User: The target is a DUF4286 domain-containing protein from Bacteroidales.

Target sequence: MLVFNTTFQTDVNEARNFVIWAHEVYIPRALKCEGIKNARLNRILSHKDEKTECFSLQFDVESMANLHKFHISEGKSLSNDLEKIFNEKVVGFSTIMEVIEEC

Starting nanobody, numbered sequentially: QVQLVESGGGLVQAGGSLRLSCAASRRPLSLYNMAWFRQAPGKEREFVAKIGRIGGTTTYGDSVKGRFTISRDKGKNTVYLQMDSLKPEDTAVYYCAADSQGVDTDDESFYDYWGQGTQVTVSS

Co-folded model of the target and the binder:
């Protein structure tokens, strides 16, 4: 089981619009992809920039093959849409993690 | 669509230094995770270095760690690879690559955009 986390840095003025778009567009479209499951959207509390808000969007991913397929298909389309709507005001940084232990 | 053009390659003696440049056009570098890969004749393409679009975090392949430095200049829209203490095994075509989705990875299949490459030859 993999976890695909994207940390989004948003201009404070776009943060609410980003959260709405993530909930209504990004998450539903990502969840339709094979092996992409269990969305969790978090606001990151520990940052020190008054002009930005940061969020974490996580998905469980069943395999690297599923993630790569998402990356070249819906992931690419969603990234293009994000850029059209928010331009440089919302930028994501993604990490691929493996679940080592759950308790 | 971002366009990437590498430059700064050439012939250098072992122990020498080179600085590669990757000039980006049509889109700001700030939108991309950037990486350098290299390919020696008859070998698979190898991850060299990457720099993240947020925070500028850098990561290096084991074979170049401590000798190579990746950096960027947002004002010039350019990524650099400073290569010091060069060895003959560093001889390769060096490629600049960009990922528009910001995935932190050394897997070449996640990079959408590639330059044409620049040859580096290290003689003994």
């Amino acid at each position: 089981m993999l976890v695909f986390n994207t940390t989004f840095q948003t201009d404070v003025n776009e943060a609410r619009n980003f959260v709405i778009w993530a909930h209504e567009v990004y998450i539903p479209r990502a969840l339709k992809c094979e092996g992409i499951k269990n969305a969790r959207l978090n606001r990151i509390l520990s940052h020190k920039d008054e002009k930005t808000e940061c969020f974490s969007l996580q998905f469980d991913v069943e395999s690297m093959a599923n993630l790569h397929k998402f990356h070249i298909s819906e992931g690419k389309s969603l990234s293009n849409d994000l850029e059209k709507i928010f331009n440089e005001k919302v930028v994501g940084f993604s990490t691929i993690m493996e679940v080592i232990e759950e308790c | 669509q971002v366009q990437l053009v590498e430059s700064g390659g050439g012939l250098v003696q072992a122990g020498g230094s080179l600085r590669l440049s990757c000039a980006a056009s049509r889109r700001p570098l700030s939108l991309y995770n950037m990486a350098w890969f290299r390919q020696a004749p008859g070998k698979e393409r190898e991850f060299v270095a990457k720099i993240g679009r947020i925070g500028g975090t850098t990561t290096y392949g084991d074979s170049v760690k401590g000798r190579f430095t990746i950096s960027r200049d947002k004002g010039k829209n350019t990524v650099y690879l400073q290569m010091d203490s060069l060895k003959p095994e560093d001889t390769a075509v060096y490629y600049c690559a960009a990922d528009s989705q910001g995935v932190d990875t050394d897997d070449e299949s996640f990079y959408d955009y590639w330059g044409q490459g620049t040859q580096v030859t290290v003689s003994s």

Model: Every structure and binding outcome here is computed, and none has been measured.

User: In the nanobody's CDR2, Arg53 rests against target Val91 and hydrogen-bonds to the backbone of target Gly92. Is Arg53Pro predicted to bind more strongly or more weakly?

Model: More weakly, with no reliable placement on the target. Proline cannot supply that hydrogen bond and may also distort the loop.

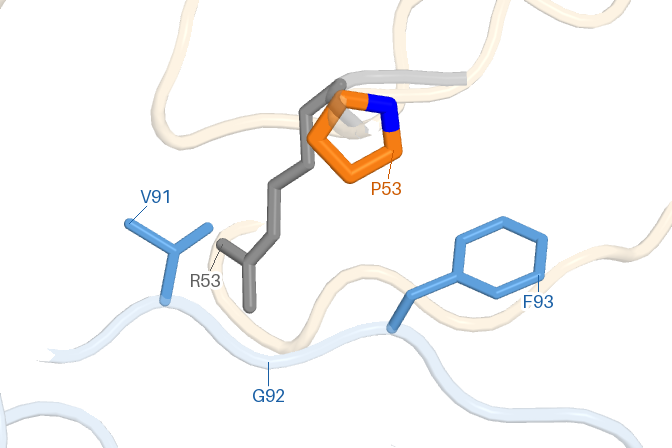
Arg53Pro beside target Val91, Gly92 and Phe93, with the old side chain gray, the new one orange and target residues blue. These views use one predicted model apiece and draw its polar contacts as dashes; the text counts only contacts that most of the models share.

User: Ile54 lies along target Val91, Gly92 and Phe93, while Val103 in CDR3 meets target Phe4, Ser94 and Ile96. Should I prioritize Ile54Phe/Val103Leu?

Model: No, predicted binding falls, and the pose is uncertain. Both changes add bulk against the target's strands, but either could be responsible.

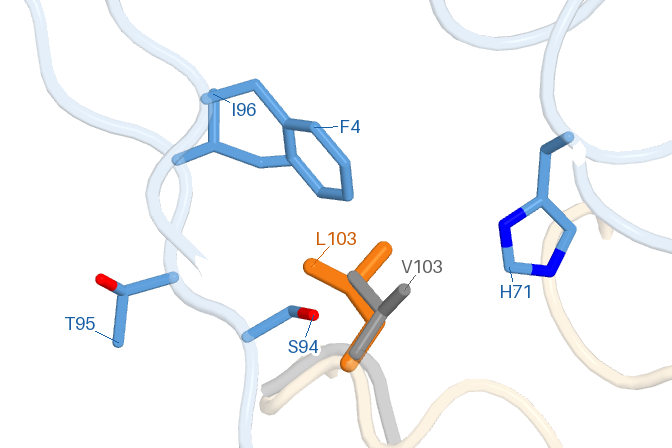
Val103Leu near target Phe4, Ser94 and Ile96.

User: Gly102 in CDR3 pairs its backbone with target Ser94. What's the verdict on Arg53Asp/Gly102Glu, which also replaces the arginine at target Val91 and Gly92?

Model: Unfavorable, with far weaker predicted binding and no dependable pose. Adding acids near a largely nonpolar strand may be costly, though their effects can't be separated here.

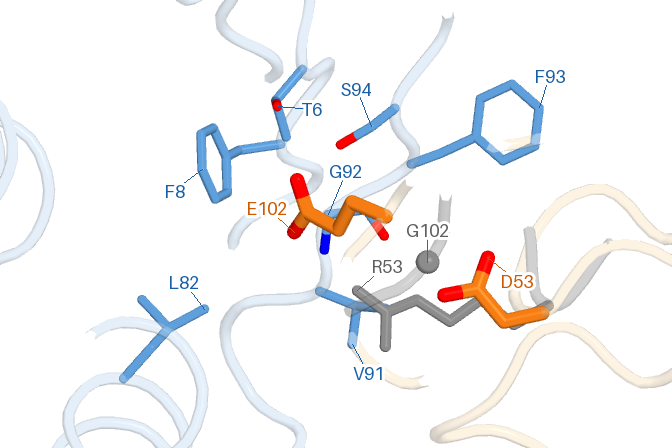
Arg53Asp/Gly102Glu laid onto the earlier design's pose, near target Val91, Gly92, Phe93 and Ser94.

User: I'm planning Arg53Ser/Gly102Phe at those same contacts. What happens to binding?

Model: It is predicted to decrease, and the complex can't be modelled with confidence. Serine may be too short to replace arginine, or the new ring may fit poorly.

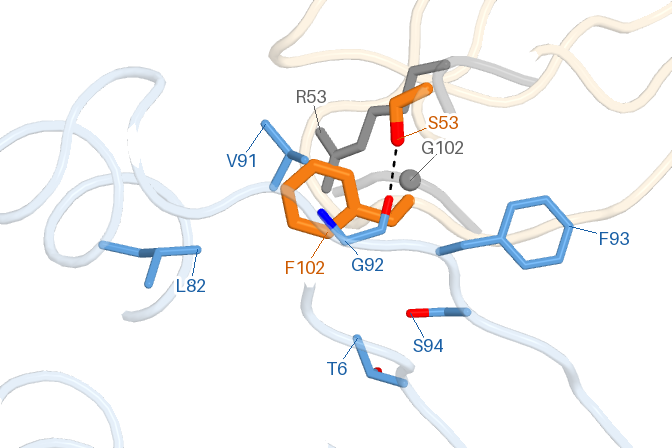
Arg53Ser/Gly102Phe near target Val91, Gly92, Phe93 and Ser94.

User: Gln101 in CDR3 hydrogen-bonds to the side chain and backbone of target His71 and touches target Gly75, Lys76 and Ser79. Val103 sits by target Phe4, Ser94 and Ile96. Is Gln101Arg/Val103Ile expected to be stronger or weaker?

Model: Weaker, with no settled pose in the prediction. Arginine would bring positive charge near target Lys76, and isoleucine might crowd its site. Either could explain it.

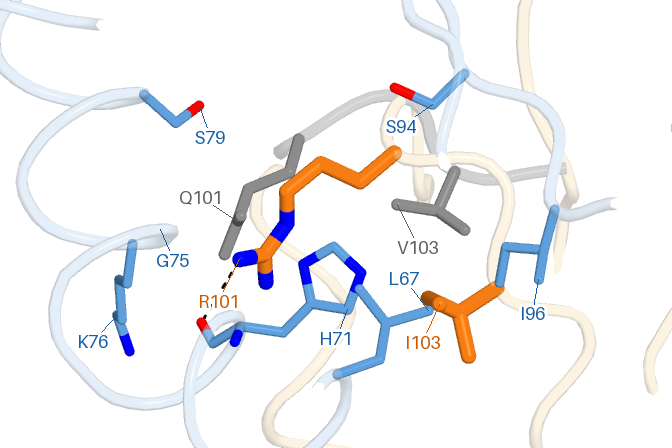
Gln101Arg/Val103Ile near target His71, Lys76, Ser94 and Ile96.

User: Leu31 in CDR1 leans against Glu88 in a target loop. Should I prioritize Leu31Lys?

Model: Yes, predicted binding rises. Lys31 forms a salt bridge with Glu83 on a target helix, and a positive side chain probably suits this acidic patch better than leucine. This becomes the working design.

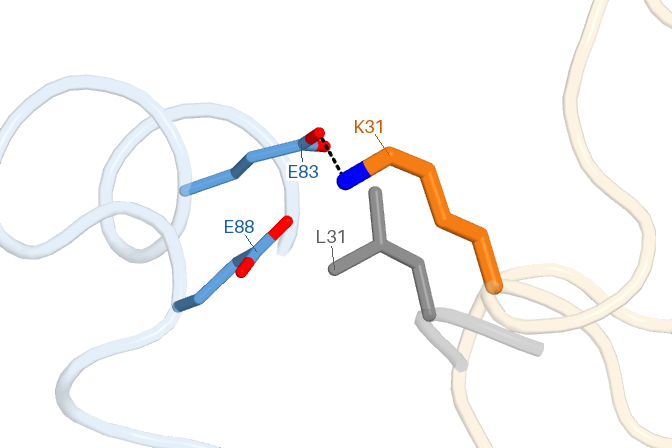
Leu31Lys with target Glu83 and Glu88.

User: Ser109 in CDR3 touches target His68 and hydrogen-bonds to it through its own backbone. What's the verdict on Ser109Gly?

Model: Neutral, with predicted binding about the same. Gly109 only grazes target His68 and His71, but the nanobody's Asp107 gains a hydrogen bond to that His68, which may compensate. The working design keeps serine.

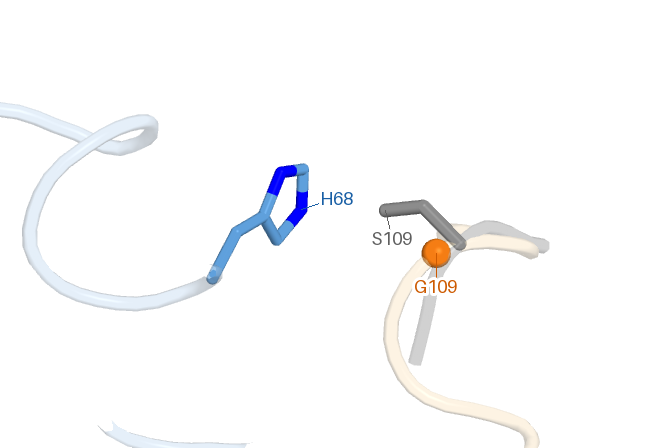
Ser109Gly beside target His68.

User: Phe110 in CDR3 nestles among target Met64, Leu67, His68, His71 and Ile96, with its backbone hydrogen-bonded to that His71. If I introduce Phe110Leu, what happens?

Model: Predicted binding drops sharply, and the pose becomes unreliable. Leucine is hydrophobic too, but probably can't fill this pocket between helix and strand as a flat ring does.

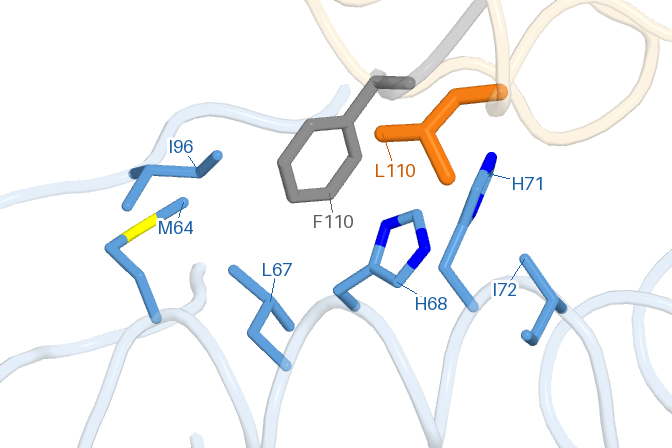
Phe110Leu among target Met64, Leu67, His68, His71 and Ile96.

User: Gly52 in CDR2 makes no consistent contact with the target. Is Gly52Leu predicted to be stronger or weaker than the working design?

Model: Stronger. Leu52 reaches target Phe93, probably covering nonpolar surface that glycine left open. It joins Lys31 in the working design.

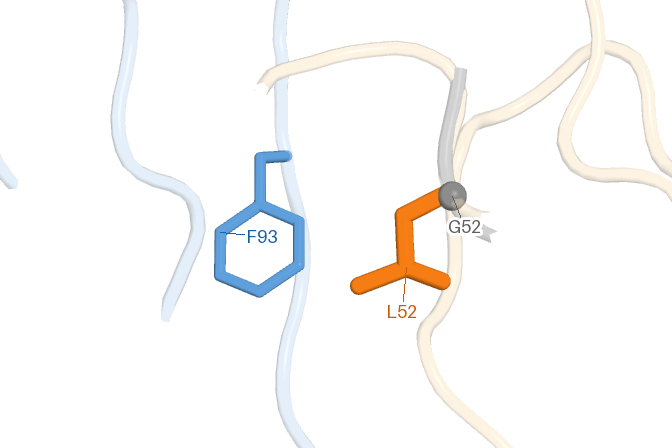
Gly52Leu beside target Phe93.

User: Back in the pocket that Phe110 fills, should I prioritize Phe110Tyr?

Model: No, predicted binding falls. Tyr110 keeps the contacts with target His68, His71 and Ile96, including the hydrogen bond, but loses target Met64 and Leu67. That nonpolar end of the pocket seems to accommodate a hydroxyl poorly.

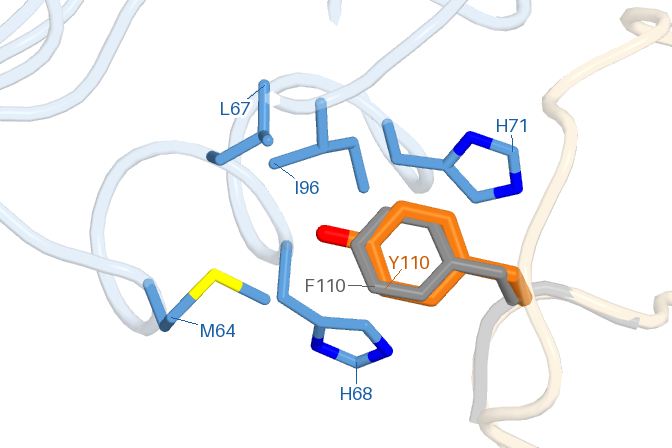
Phe110Tyr among target Met64, Leu67, His68, His71 and Ile96.

User: Arg27 in CDR1 has a salt bridge with target Glu83. Asp104 in CDR3 touches target Phe93 and pairs backbones with target Ser94. What's the verdict on Arg27Asn/Asp104Thr?

Model: Unfavorable, with much weaker predicted binding. Asn27 makes no lasting contact, whereas Thr104 keeps the old ones and adds a hydrogen bond to the target's Ser94 backbone. The lost salt bridge is a plausible cause, but neither change is tested alone.

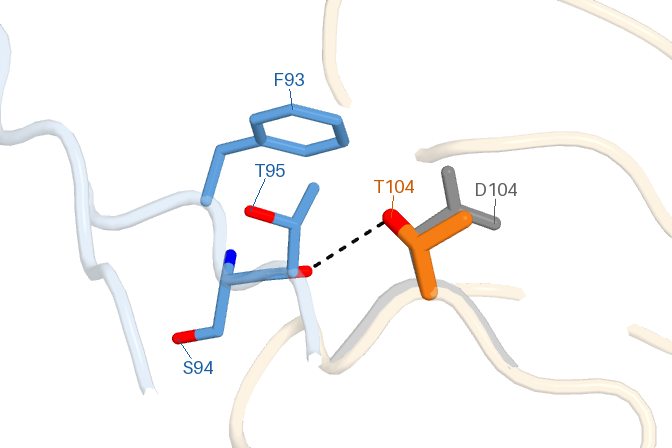
Asp104Thr near target Phe93, Ser94 and Thr95.

User: I'm planning Gly102Glu by itself, where glycine pairs with the backbone of target Ser94. What happens to binding?

Model: It is predicted to decrease steeply. The pairing survives, but Arg53 loses its hydrogen bond to target Gly92, and Gln101 loses its bond to the side chain of target His71. A negative charge beside this nonpolar strand probably unsettles the neighboring contacts.

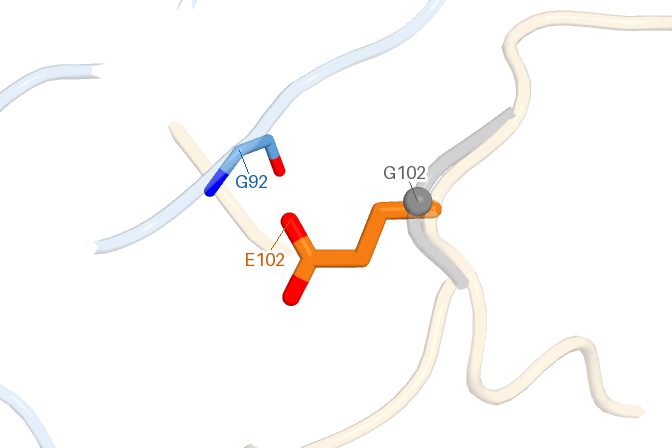
Gly102Glu near target Gly92.

User: Ser100 in CDR3 now only brushes target Ser79, and Ser109 still contacts target His68. Is Ser100Asp/Ser109Gly expected to be stronger or weaker?

Model: Stronger, in the prediction. Asp100 forms a salt bridge with target Lys76, and the nanobody's Tyr113 gains a hydrogen bond to that lysine. Gly109 again only skims target His68 and His71. Since Ser109Gly alone was neutral earlier, the new charge pair is the likelier cause. Both changes enter the working design.

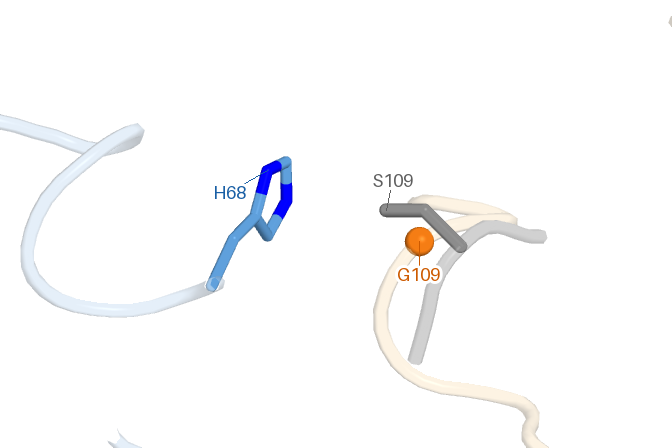
Ser109Gly beside target His68.

User: Ile54 now touches just target Val91, and Gly102 still pairs with target Ser94. Should I prioritize Ile54Phe/Gly102Leu?

Model: Yes, predicted binding rises, and both are carried forward. Phe54 contacts target Val91 and Phe93, while Leu102 meets that same Phe93 and keeps the backbone pairing. Lys31 and Arg53 gain salt bridges to target Glu88. In exchange, Leu52 leaves target Phe93, Arg53 loses its bond to target Gly92, and Gln101 its bond to the target's His71 side chain. Better coverage of the nonpolar strand may explain the gain, though neither change can be credited alone.

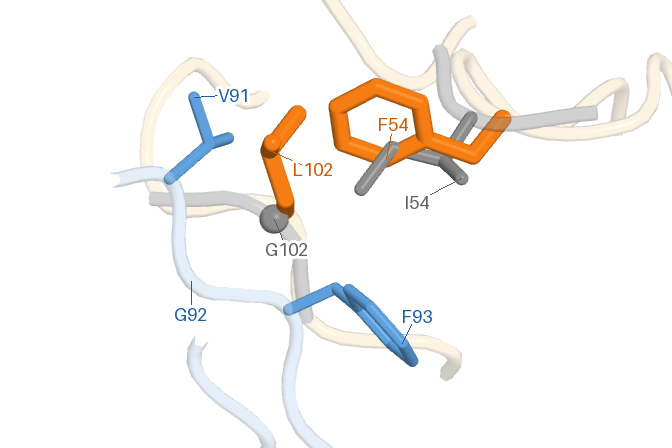
Ile54Phe/Gly102Leu with target Val91, Gly92 and Phe93.

User: Val103 sits against target Phe4, Ser94 and Ile96, and Asp104 pairs backbones with that Ser94. What's the verdict on Val103Tyr/Asp104Arg?

Model: Unfavorable: predicted binding is far weaker, with no trustworthy pose. A large ring may not fit valine's site, and reversing the adjacent charge could also disturb the loop.

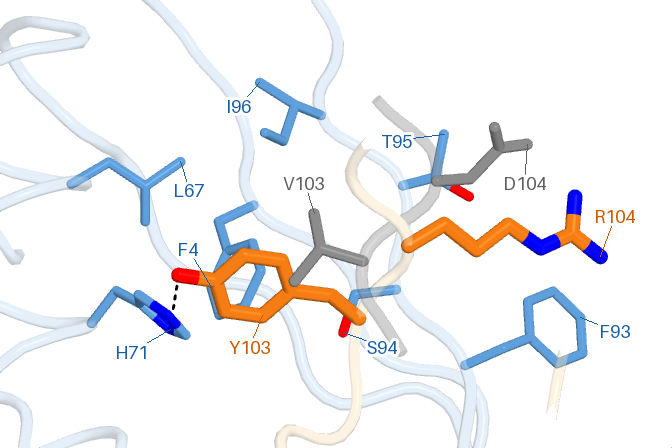
Val103Tyr/Asp104Arg near target Phe4, Phe93, Ser94 and Ile96.

User: Leu102 lies against target Phe93 and pairs with target Ser94. If I introduce Leu102His, what happens?

Model: Predicted binding stays about level. His102 keeps both contacts and adds a hydrogen bond to the backbone of target Gly92, perhaps offsetting its greater polarity. The working design keeps leucine.

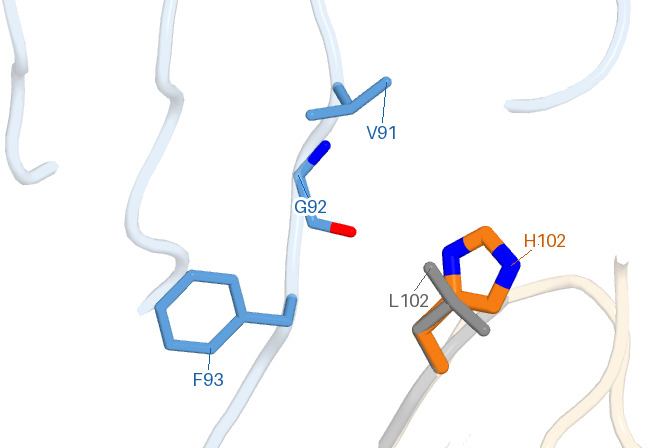
Leu102His near target Val91, Gly92 and Phe93.

User: Asp112 in CDR3 has a salt bridge with target Lys76. Is Asp112Thr predicted to be stronger or weaker?

Model: Neither; it comes out roughly equivalent. Thr112 only grazes target His71 and Lys76, and Lys31 loses its bridge to target Glu83. However, Gln101 regains its bond to the target's His71 side chain, and Asp107 settles against target His68. These shifts may balance, and Asp100 remains available for the lysine. Aspartate stays.

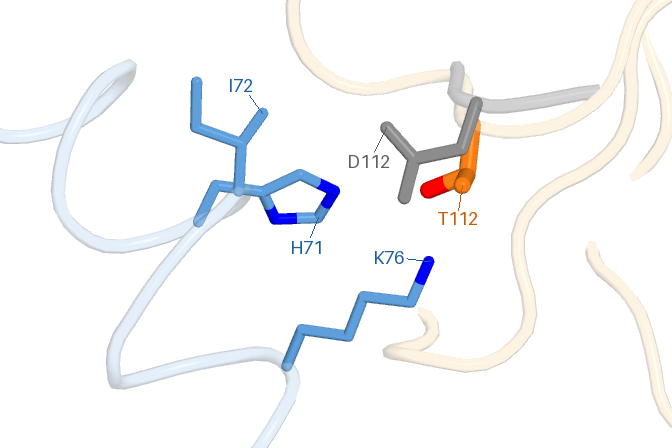
Asp112Thr near target His71, Ile72 and Lys76.

User: Phe110 still occupies the pocket of target Met64, Leu67, His68, His71 and Ile96. Should I prioritize Phe110Gly?

Model: No, predicted binding falls dramatically, and no convincing pose emerges. Removing the side chain presumably empties the pocket and loosens the loop.

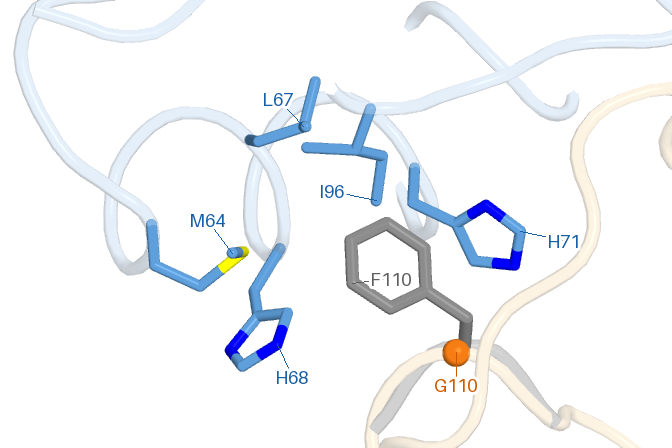
Phe110Gly laid onto the earlier design's pose, among target Met64, Leu67, His68, His71 and Ile96.

User: Arg53 now forms a salt bridge with target Glu88, and Leu102 contacts target Phe93 and Ser94. What's the verdict on Arg53Leu/Leu102Asn?

Model: Unfavorable, with weaker predicted binding. Leu53 holds no stable contact, while Asn102 keeps leucine's contacts and hydrogen-bonds to the backbone of target Gly92. Phe54 leaves target Phe93 as Leu52 and Asp104 move onto it, and Asp107 rests against target His68. Histidine made the same contacts as Asn102 without penalty, which points toward the lost salt bridge, though asparagine could contribute.

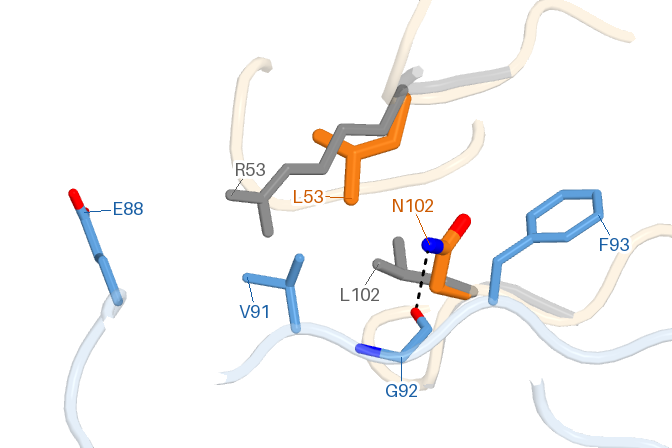
Arg53Leu/Leu102Asn near target Glu88, Val91, Gly92 and Phe93.

User: Which design is best overall?

Model: The one carrying Leu31Lys/Gly52Leu/Ile54Phe/Ser100Asp/Gly102Leu/Ser109Gly. It is predicted to bind far better than the start, and its interface is modelled with confidence.

Final sequence: QVQLVESGGGLVQAGGSLRLSCAASRRPLSKYNMAWFRQAPGKEREFVAKILRFGGTTTYGDSVKGRFTISRDKGKNTVYLQMDSLKPEDTAVYYCAADDQLVDTDDEGFYDYWGQGTQVTVSS

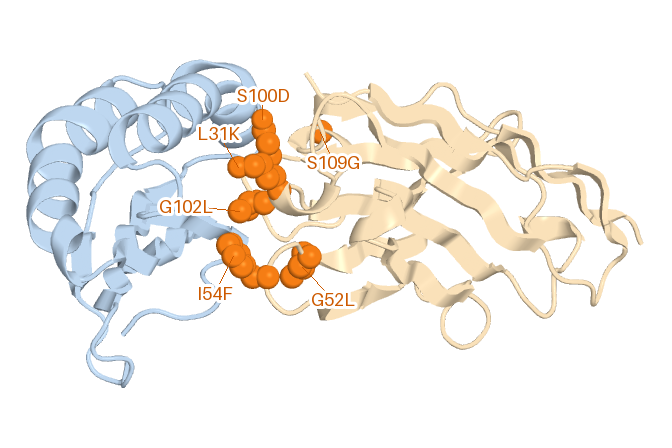
The whole final complex, with the target pale blue, the nanobody pale orange and side chains that differ from the start as orange spheres.

User: What does this target want from a binder?

Model: The predictions favor a CDR3 that bridges the target's helices and strands. Phe110 fills the pocket of target Met64, Leu67, His68, His71 and Ile96, where leucine, glycine and even tyrosine fare worse. The backbones at nanobody positions 102 and 104 pair with target Ser94. Between them, compact Val103 meets target Phe4 and Ile96, and Gln101 holds the backbone of target His71.

Target Val91 and Phe93 suit nonpolar cover, supplied by Phe54 and Leu102 together, with histidine an equal alternative at 102. Leu52 helps when introduced, although its contact later disappears.

Around this core, the predictions favor complementary charges: Lys31 toward target Glu83 and Glu88, Arg53 toward that Glu88, and Asp100 toward target Lys76. Nanobody positions 109 and 112 are more forgiving.

They argue against glutamate at 102, proline at 53 and replacing Phe110. Other replacements of Arg53, larger residues at 103, and the changes tried at 27, 101 and 104 also accompany weaker predicted binding, but only in pairs, so those cautions are less certain.